Edits to a minibinder against a bacterial DUF2314 protein

The target was a bacterial DUF2314 domain-containing protein.

Target sequence: MLSSAVARNDAFPDTFKIPSKERRSSLERGEAVQLLFDIETREAGKLIDRGIDRMWVIVIAVLPRGYQGVLDSDPGTAENLKLFRGDLIEFGPDHICKVDQPPEEFLKKEYGEYFQ

Starting binder sequence: MKEAIKELVELAKRIAEDNDIEEKNAKITIKIKGISINVLIEDTKDPDKRIVILIVKDKDGKVKVIVAASEDYDVGVGYFLVDRLKEIYNKIL

Predicted structure:
């Protein structure tokens, strides 16, 4: 489950900075974003921890109100068995806390089904 | 080797920027010992923000990258940068 980067910026404006709304709303295919994943850790079905994993997603499609991307990180805990590198993630501009640019050759090599 | 170390420093600064450490405040320390490279990233403005990147070759010859951060500091490094760390490792060791 994704948490809001905007909400976290509103709560901690001096220590958690995010890109402008314009930047977060104008991403293109091949750009990478860092998202905040709300992850639960369970032991024998009992919730024992809950935290945020910061993971990277590469944009593969621009949608009318957001983006679809491919997960380019491993989950932080073994108990998060629902997320794997390569999974498709839908997200919006309000989820984005960082933007970066993978090399074109990496995109073609590792995600060739989406990039030529 | 000298060029590869410069590449590693620049990559470490990029990782710092990606994780709330401004490049101008990032202190990068690199130690090479045996088959491992240890990269320490510290925020000169916030002692609670530290990132450790350990790059090591296992018995099968595969390069592994382990990223750890100080307590209560959320850090993420995507495979697109992990891949570059592995490439740089092979230039150094």
């Amino acid at each position: 489950m994704l948490s809001s980067a905007v909400a976290r910026n509103d709560a901690f404006p001096d220590t958690f900075k995010i890109p402008s709304k314009e930047r977060r709303s104008s991403l293109e295919r091949g750009e990478a974003v860092q998202l905040l994943f709300d992850i639960e850790t369970r032991e024998a079905g009992k919730l024992i921890d809950r935290g945020i994993d910061r993971m990277w997603v590469i944009v593969i499609a621009v949608l009318p109100r957001g983006y679809q991307g491919v997960l380019d990180s491993d989950p932080g805990t073994a108990e998060n068995l629902k997320l794997f590198r390569g999974d498709l993630i839908e997200f919006g501009p309000d989820h984005i806390c960082k933007v970066d640019q993978p090399p074109e050759e990496f995109l073609k090599k590792e995600y060739g089904e989406y990039f030529q | 080797m000298k060029e590869a170390i410069k590449e590693l420093v620049e990559l470490a600064k990029r990782i710092a920027e990606d994780n709330d450490i401004e490049e101008k405040n990032a202190k990068i320390t690199i130690k090479i010992k045996g088959i491992s490279i240890n990269v320490l990233i510290e925020d000169t403005k916030d002692p609670d923000k530290r990132i450790v990147i350990l790059i090591v070759k296992d018995k099968d010859g595969k390069v592994k990258v382990i990223v750890a951060a100080s307590e209560d500091y959320d850090v993420g490094v995507g495979y697109f940068l992990v891949d570059r760390l592995k490439e740089i490792y092979n230039k150094i060791l």

Every structure and every effect on binding described here came from computation, and none was measured in an experiment.

1. For Glu17Trp with Val75Asn, the model expected binding to fall far below that of the parent sequence, the best design so far and here the starting one. Binder Glu17, in helix 1, had only grazed target Lys98, and Val75, in a loop, had just reached target Arg54. The mutant could not be placed reliably on the target. Such light contacts did not explain the loss, and neither edit could be singled out.

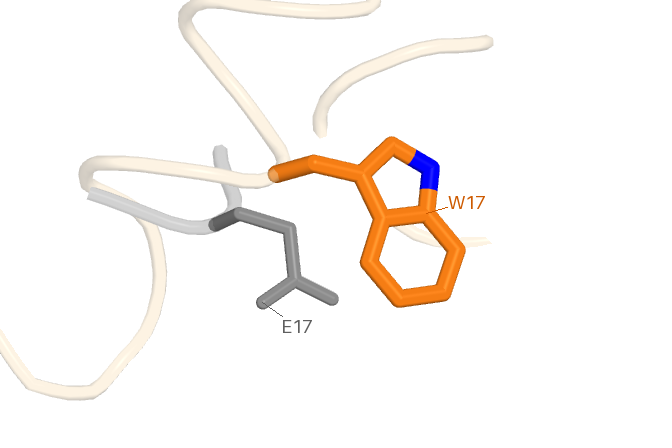
Glu17Trp overlaid on the parent pose, with the old side chain gray and the new one orange; target residues, blue in close-ups, are too distant to be drawn here. Dashes in these pictures mark polar contacts in a single prediction; a bond that most other predictions lack is treated as absent in the text.

2. In the mutant carrying Phe80Trp and Asp83Glu, predicted recognition of the target was far poorer than in the parent sequence. Both sites lay in binder helix 2. Phe80 had nestled among target Ala32, Trp56, Asp100, Pro102 and Phe106. Tryptophan kept that packing but lost a backbone hydrogen bond to target Asp72, while Glu83 gave up the aspartate's contact with target Phe106 and salt bridge to target Lys109. Either edit could have been responsible.

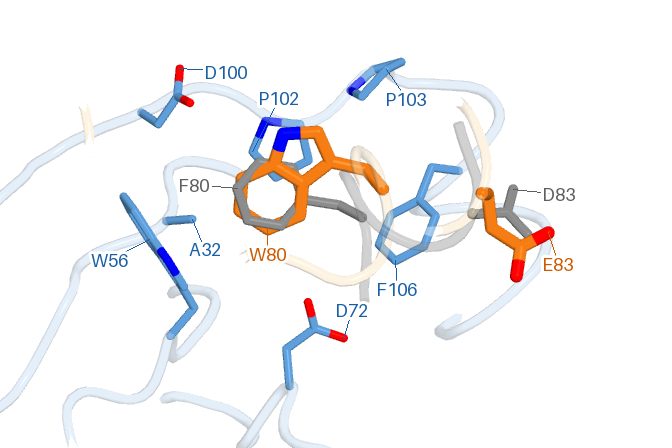
Phe80Trp and Asp83Glu with target Ala32, Trp56, Asp72, Asp100 and Phe106.

3. In this binder, Asp74Glu with Phe80Gly sharply reduced predicted binding. Asp74, in a binder loop, had formed a salt bridge with target Arg8 and rested against target Arg54. No dependable bound arrangement emerged for the mutant. Glycine removed the ring at position 80 and may have loosened helix 2, but its effect could not be separated from that of the longer acid.

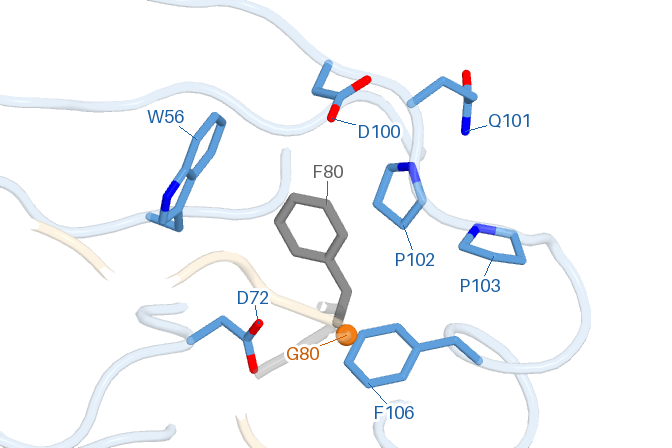
Phe80Gly with target Trp56, Asp72, Asp100, Pro102 and Phe106.

4. It seemed from the prediction that the Asp74Val mutant bound far less strongly than the parent sequence. This edit alone left the binder's position uncertain. Valine put a branched, nonpolar group where a carboxylate had faced target Arg8 and Arg54, so the loop probably needed aspartate's charge, its shape or both.

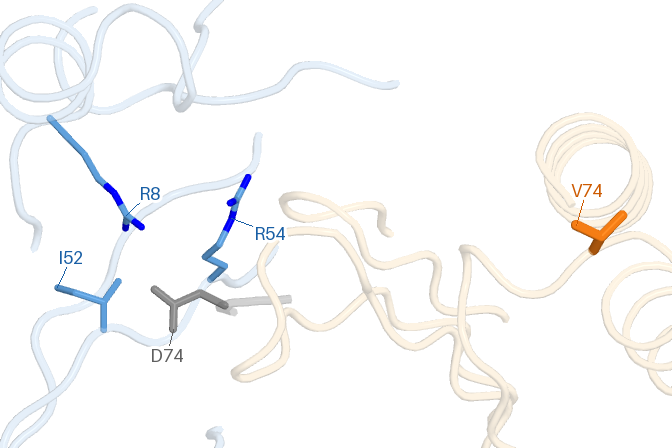
Asp74Val overlaid on the parent pose, with target Arg8, Ile52 and Arg54.

5. Under Arg14Asn, the computed affinity hardly moved, and the parent sequence was retained. In binder helix 1, Arg14 had made a salt bridge to target Asp100 and a hydrogen bond to the backbone of target Gln101. Asparagine simply hydrogen-bonded to Asp100. A positive charge was apparently dispensable here.

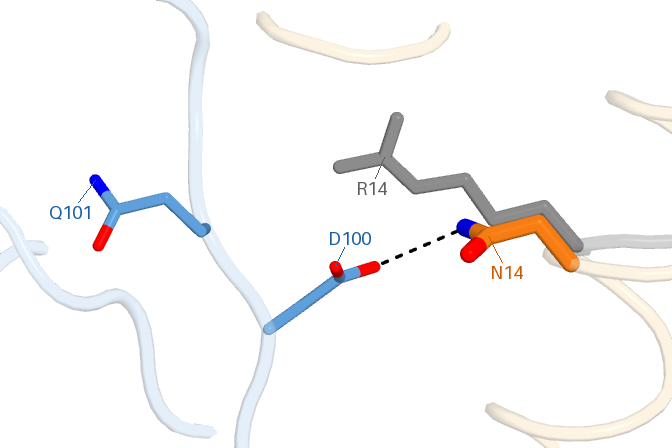
Arg14Asn with target Asp100 and Gln101.

6. For Arg14Lys with Asp83Tyr, the model expected binding to rise, and this mutant became the parent sequence. Lys14 kept the salt bridge to target Asp100. Tyr83 gave up the bridge to target Lys109 and lay against target Pro103 and Phe106, nonpolar surfaces that suit an aromatic ring. Binder Arg84 also engaged target Asp100, Gln101 and Pro103, although binder Asp74 lost its bridge to target Arg8. The added packing may have helped, but neither edit was tested alone.

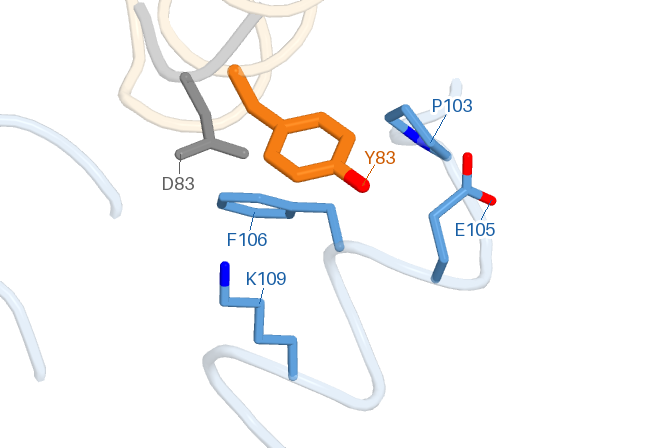
Asp83Tyr with target Pro103, Glu105, Phe106 and Lys109.

7. In the mutant carrying Glu17Tyr and Gly78Arg, modelled recognition was much poorer than in the parent sequence. Tyr17 leaned on target Lys98. Gly78, in the loop before binder helix 2, had skimmed target Trp56, Asp72 and Ser73, whereas arginine pressed against Trp56 and formed a salt bridge with target Asp100. The binder shifted, losing backbone hydrogen bonds from its Asp18 to target Arg54 and from its Tyr79 to target Asp72. The extra bulk may have made new contacts at the expense of the overall fit.

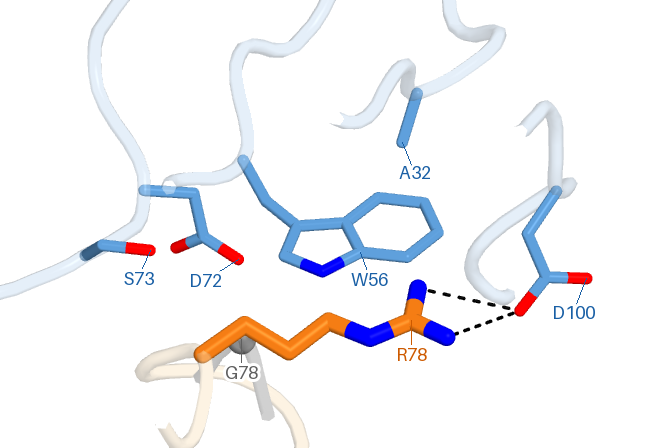
Gly78Arg with target Ala32, Trp56, Asp72, Ser73 and Asp100.

8. In this binder, Tyr79Arg greatly reduced predicted binding. Tyr79, in helix 2, had spread over target loop residues Asp72, Ser73, Asp74 and Arg85. Arginine gained salt bridges to target Asp72 and Glu110 but left Ser73 and Asp74 and brought its charge close to Arg85. Binder Phe80 also lost its backbone hydrogen bond to target Asp72. Repulsion and a disturbed backbone plausibly outweighed the new ion pairs.

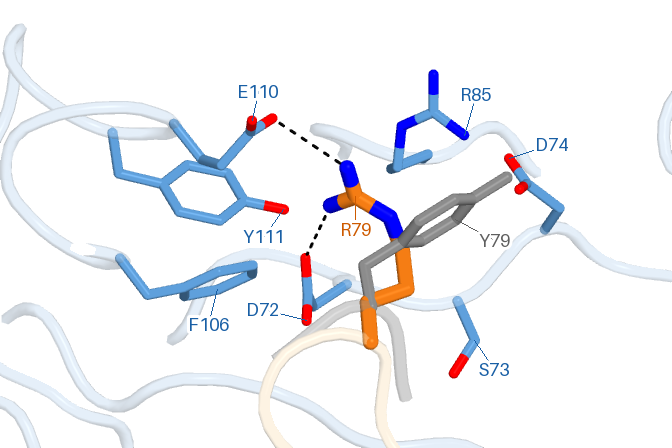
Tyr79Arg with target Asp72, Ser73, Asp74, Arg85 and Glu110.

9. The Phe80Trp mutant appeared, in the model, to bind far less strongly than the parent sequence. The larger ring reached target Pro103 but no longer met target Ala32 and Trp56. Next door, binder Tyr79 lost its contact with target Ser73 and its hydrogen bond to target Asp74. In this sequence, the indole apparently could not settle into the pocket without unsettling its neighbour.

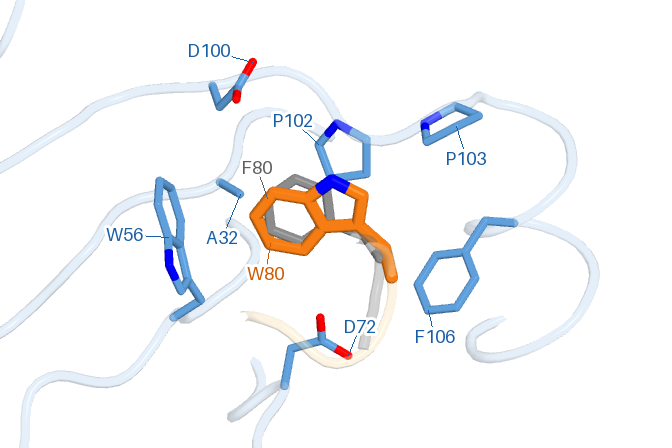
Phe80Trp with target Ala32, Trp56, Asp100, Pro103 and Phe106.

10. Under Asp18Gln, the predicted affinity moved upward, and the edit was carried into the parent sequence. Asp18, in binder helix 1, had rested on target Trp56 with its charge close to that of target Asp100. Glutamine preserved the packing and the backbone hydrogen bonds to target Gln34 and Arg54, and added a hydrogen bond to Asp100. Turning a repulsion into a hydrogen bond was the likely benefit, even though binder Arg84 lost its polar links to target Asp100 and Gln101.

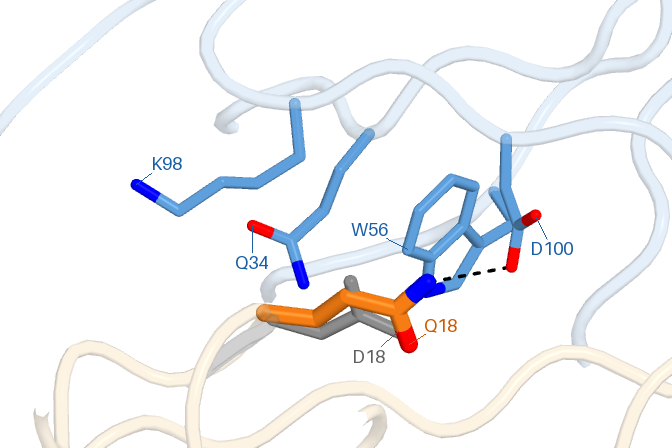
Asp18Gln with target Gln34, Trp56, Lys98 and Asp100.

11. For Lys49Thr with Leu81Phe, the model expected binding to fall steeply. Lys49, in binder strand 3, had only brushed target Thr15, and Leu81, in helix 2, had been at the edge of contact with target Trp56 and Asp100. The mutant gave no trustworthy complex. A ring at position 81 might have crowded the interface, but the contacts did not establish which edit was at fault.

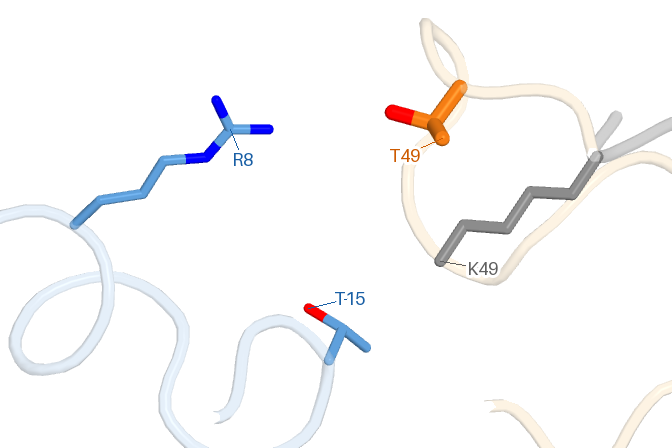
Lys49Thr overlaid on the parent pose, with target Arg8 and Thr15.

12. In the Lys14Glu mutant, predicted recognition was about equal to that of the parent sequence, which kept its lysine. The edit replaced a salt bridge to target Asp100 with a nearby like charge. Binder Arg84, however, regained its own bridge to Asp100, which may have compensated. As with asparagine earlier, charge at position 14 seemed to matter little.

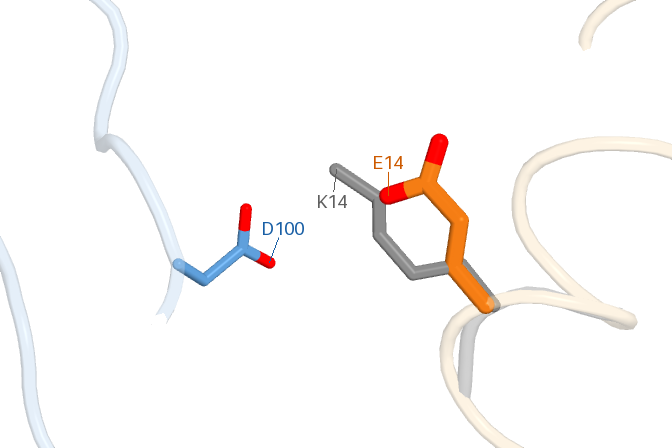
Lys14Glu with target Asp100.

13. In this binder, Phe80Asn severely reduced computed binding. The model could no longer dock the mutant with any certainty. A small polar amide presumably could not replace the ring in the largely nonpolar pocket formed by target Ala32, Trp56, Pro102 and Phe106. Unlike the earlier glycine mutant, this one isolated the cost of losing the ring.

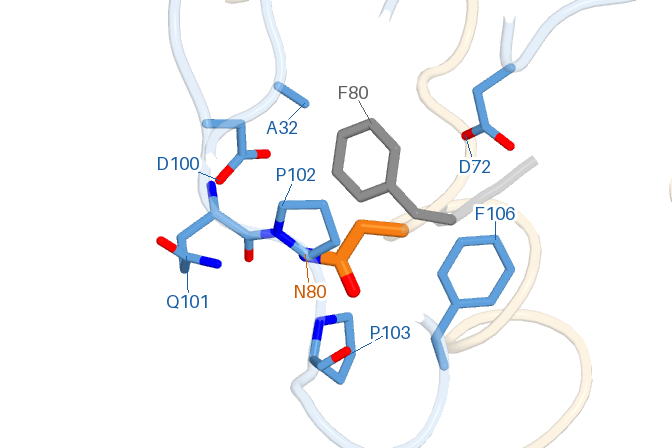
Phe80Asn overlaid on the parent pose, with target Ala32, Asp72, Asp100, Pro102 and Phe106.

14. It seemed from the model that the mutant with Lys2Glu and Phe80Trp bound about as strongly as the parent sequence, and neither edit was adopted. Binder position 2, in helix 1, made no lasting target contact with either residue. This time Trp80 reached target Pro103 while keeping Ala32 and Trp56, though binder Tyr83 lost its contact with Pro103. Tryptophan's cost thus appeared to depend on the rest of the binder, which differed from mutant 9 by Gln18 and Glu2.

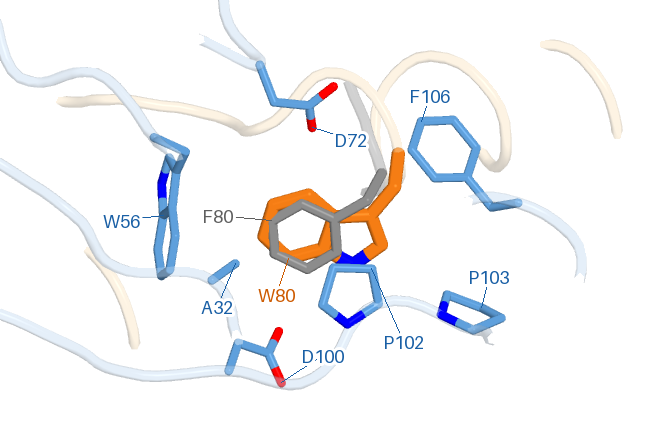
Phe80Trp with target Ala32, Trp56, Pro102, Pro103 and Phe106.

15. Under Arg84Asn, the modelled affinity stayed about level, and the parent sequence was unchanged. Arg84, in binder helix 2, had by then only been leaning on target Pro103, and asparagine did the same. That contact evidently needed neither a long side chain nor a charge.

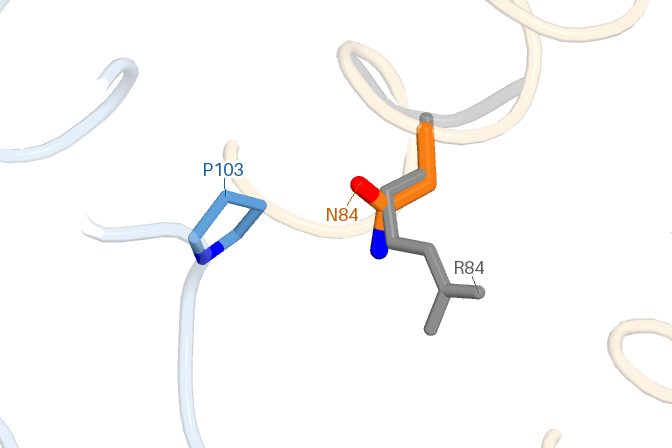
Arg84Asn with target Pro103.

16. For Tyr79Asn with Phe80Trp, the model expected binding to rise, and both edits entered the parent sequence. Asn79 hydrogen-bonded to target Asp72 through both side chain and backbone and still touched target Phe106. Trp80 kept the phenylalanine's packing partners, extended to target Asp72 and Pro103, and hydrogen-bonded to target Asp100, though its backbone bond to Asp72 was lost. A smaller neighbour may have let the indole seat well enough to use its NH group. Tyr79Asn was never tried alone, so the gain belonged to the pair.

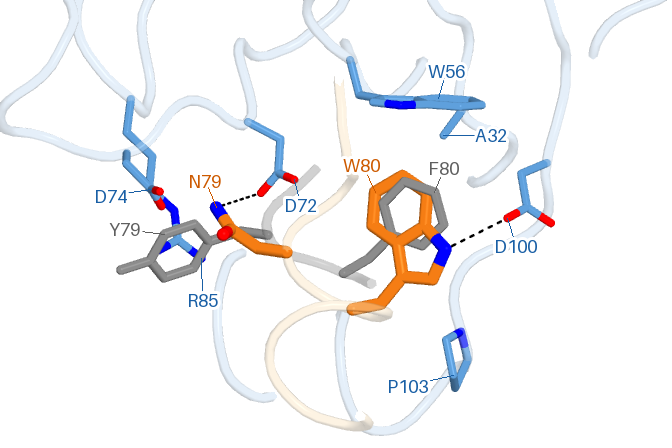
Tyr79Asn and Phe80Trp with target Ala32, Trp56, Asp72, Arg85, Asp100 and Pro103.

17. In the Tyr83Glu mutant, computed recognition roughly matched that of the parent sequence, which kept its tyrosine. Binder Tyr83 had hydrogen-bonded to target Arg85 and Glu110 and lain against target Phe106, whereas glutamate held no stable contact. The contacts did not explain why this cost so little.

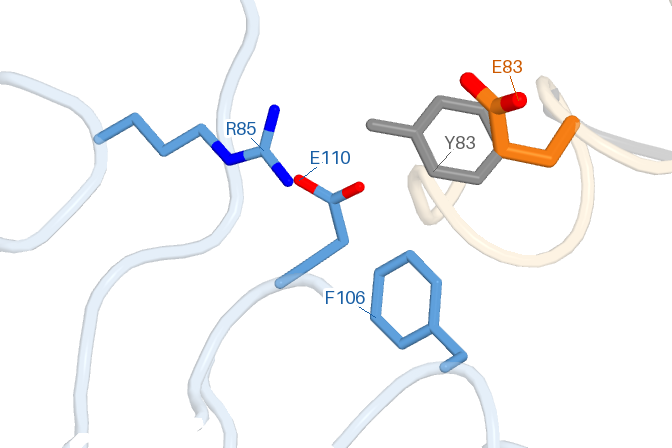
Tyr83Glu with target Arg85, Phe106 and Glu110.

18. In this binder, Asn19Thr with Asn79Leu greatly reduced predicted binding. Asn19, in helix 1, had hydrogen-bonded to target Gln34, and Asn79 to target Asp72. The mutant had no well-defined position on the target. Leucine's side chain cannot hydrogen-bond, and threonine may have been too short to reach, but either edit could have caused the loss.

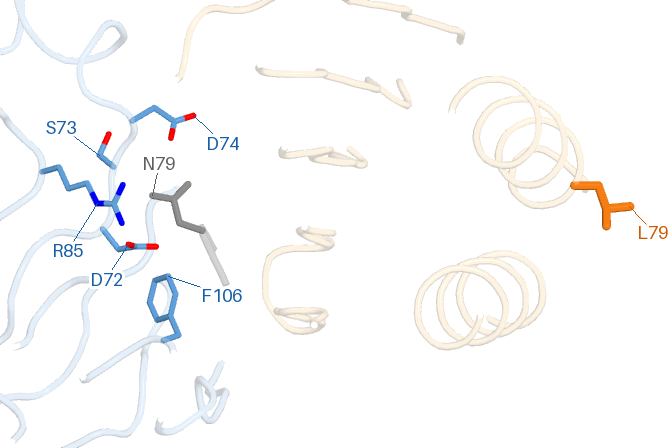
Asn79Leu overlaid on the parent pose, with target Asp72, Ser73, Asp74, Arg85 and Phe106.

The best design overall was mutant 16, which carried Arg14Lys, Asp18Gln, Tyr79Asn, Phe80Trp and Asp83Tyr. It was predicted to bind far better than the starting design, and its interface was modelled with confidence.

Final binder sequence: MKEAIKELVELAKKIAEQNDIEEKNAKITIKIKGISINVLIEDTKDPDKRIVILIVKDKDGKVKVIVAASEDYDVGVGNWLVYRLKEIYNKIL

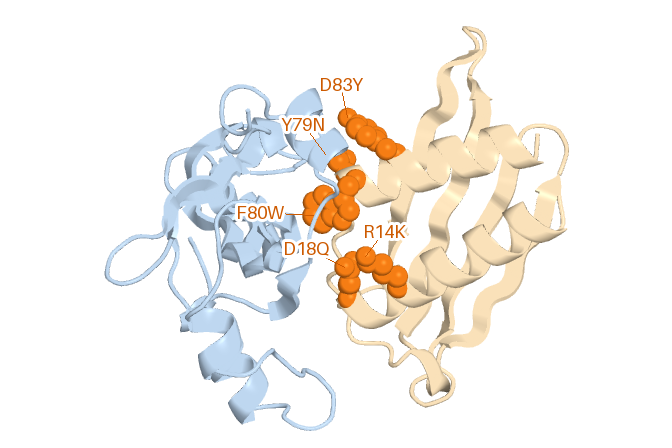
The whole final complex, with the target pale blue, the binder pale orange and the side chains that differ from the start as orange spheres.

Taken together, the predictions favored an aromatic ring at binder position 80, in the pocket lined by target Ala32, Trp56, Pro102 and Phe106. Phenylalanine served well, while tryptophan depended on its surroundings and brought a gain only alongside Asn79. They also favored neutral hydrogen-bonding side chains facing the target's acids, with binder Gln18 at target Asp100 and binder Asn79 at target Asp72.

Toward the target's basic residues, the favored design presented loop acids. Binder Asp74 paired with target Arg8 and Arg54, binder Asp20 with target Arg54 and Lys98, and binder Glu22 with target Lys17, although only position 74 was probed. Binder Asn19 and the backbone of Gly76 added hydrogen bonds to target Gln34. Positions 14 and 84 tolerated the changes tried, as did position 83 in the final sequence.

The predictions disfavored a small residue at binder position 80, valine at 74, arginine at 79 and aspartate at 18. Added bulk at the lightly touching positions 17, 78 and 81, and removal of the amides at 19 and 79, also accompanied large predicted losses, though only in paired edits whose separate effects remained unknown.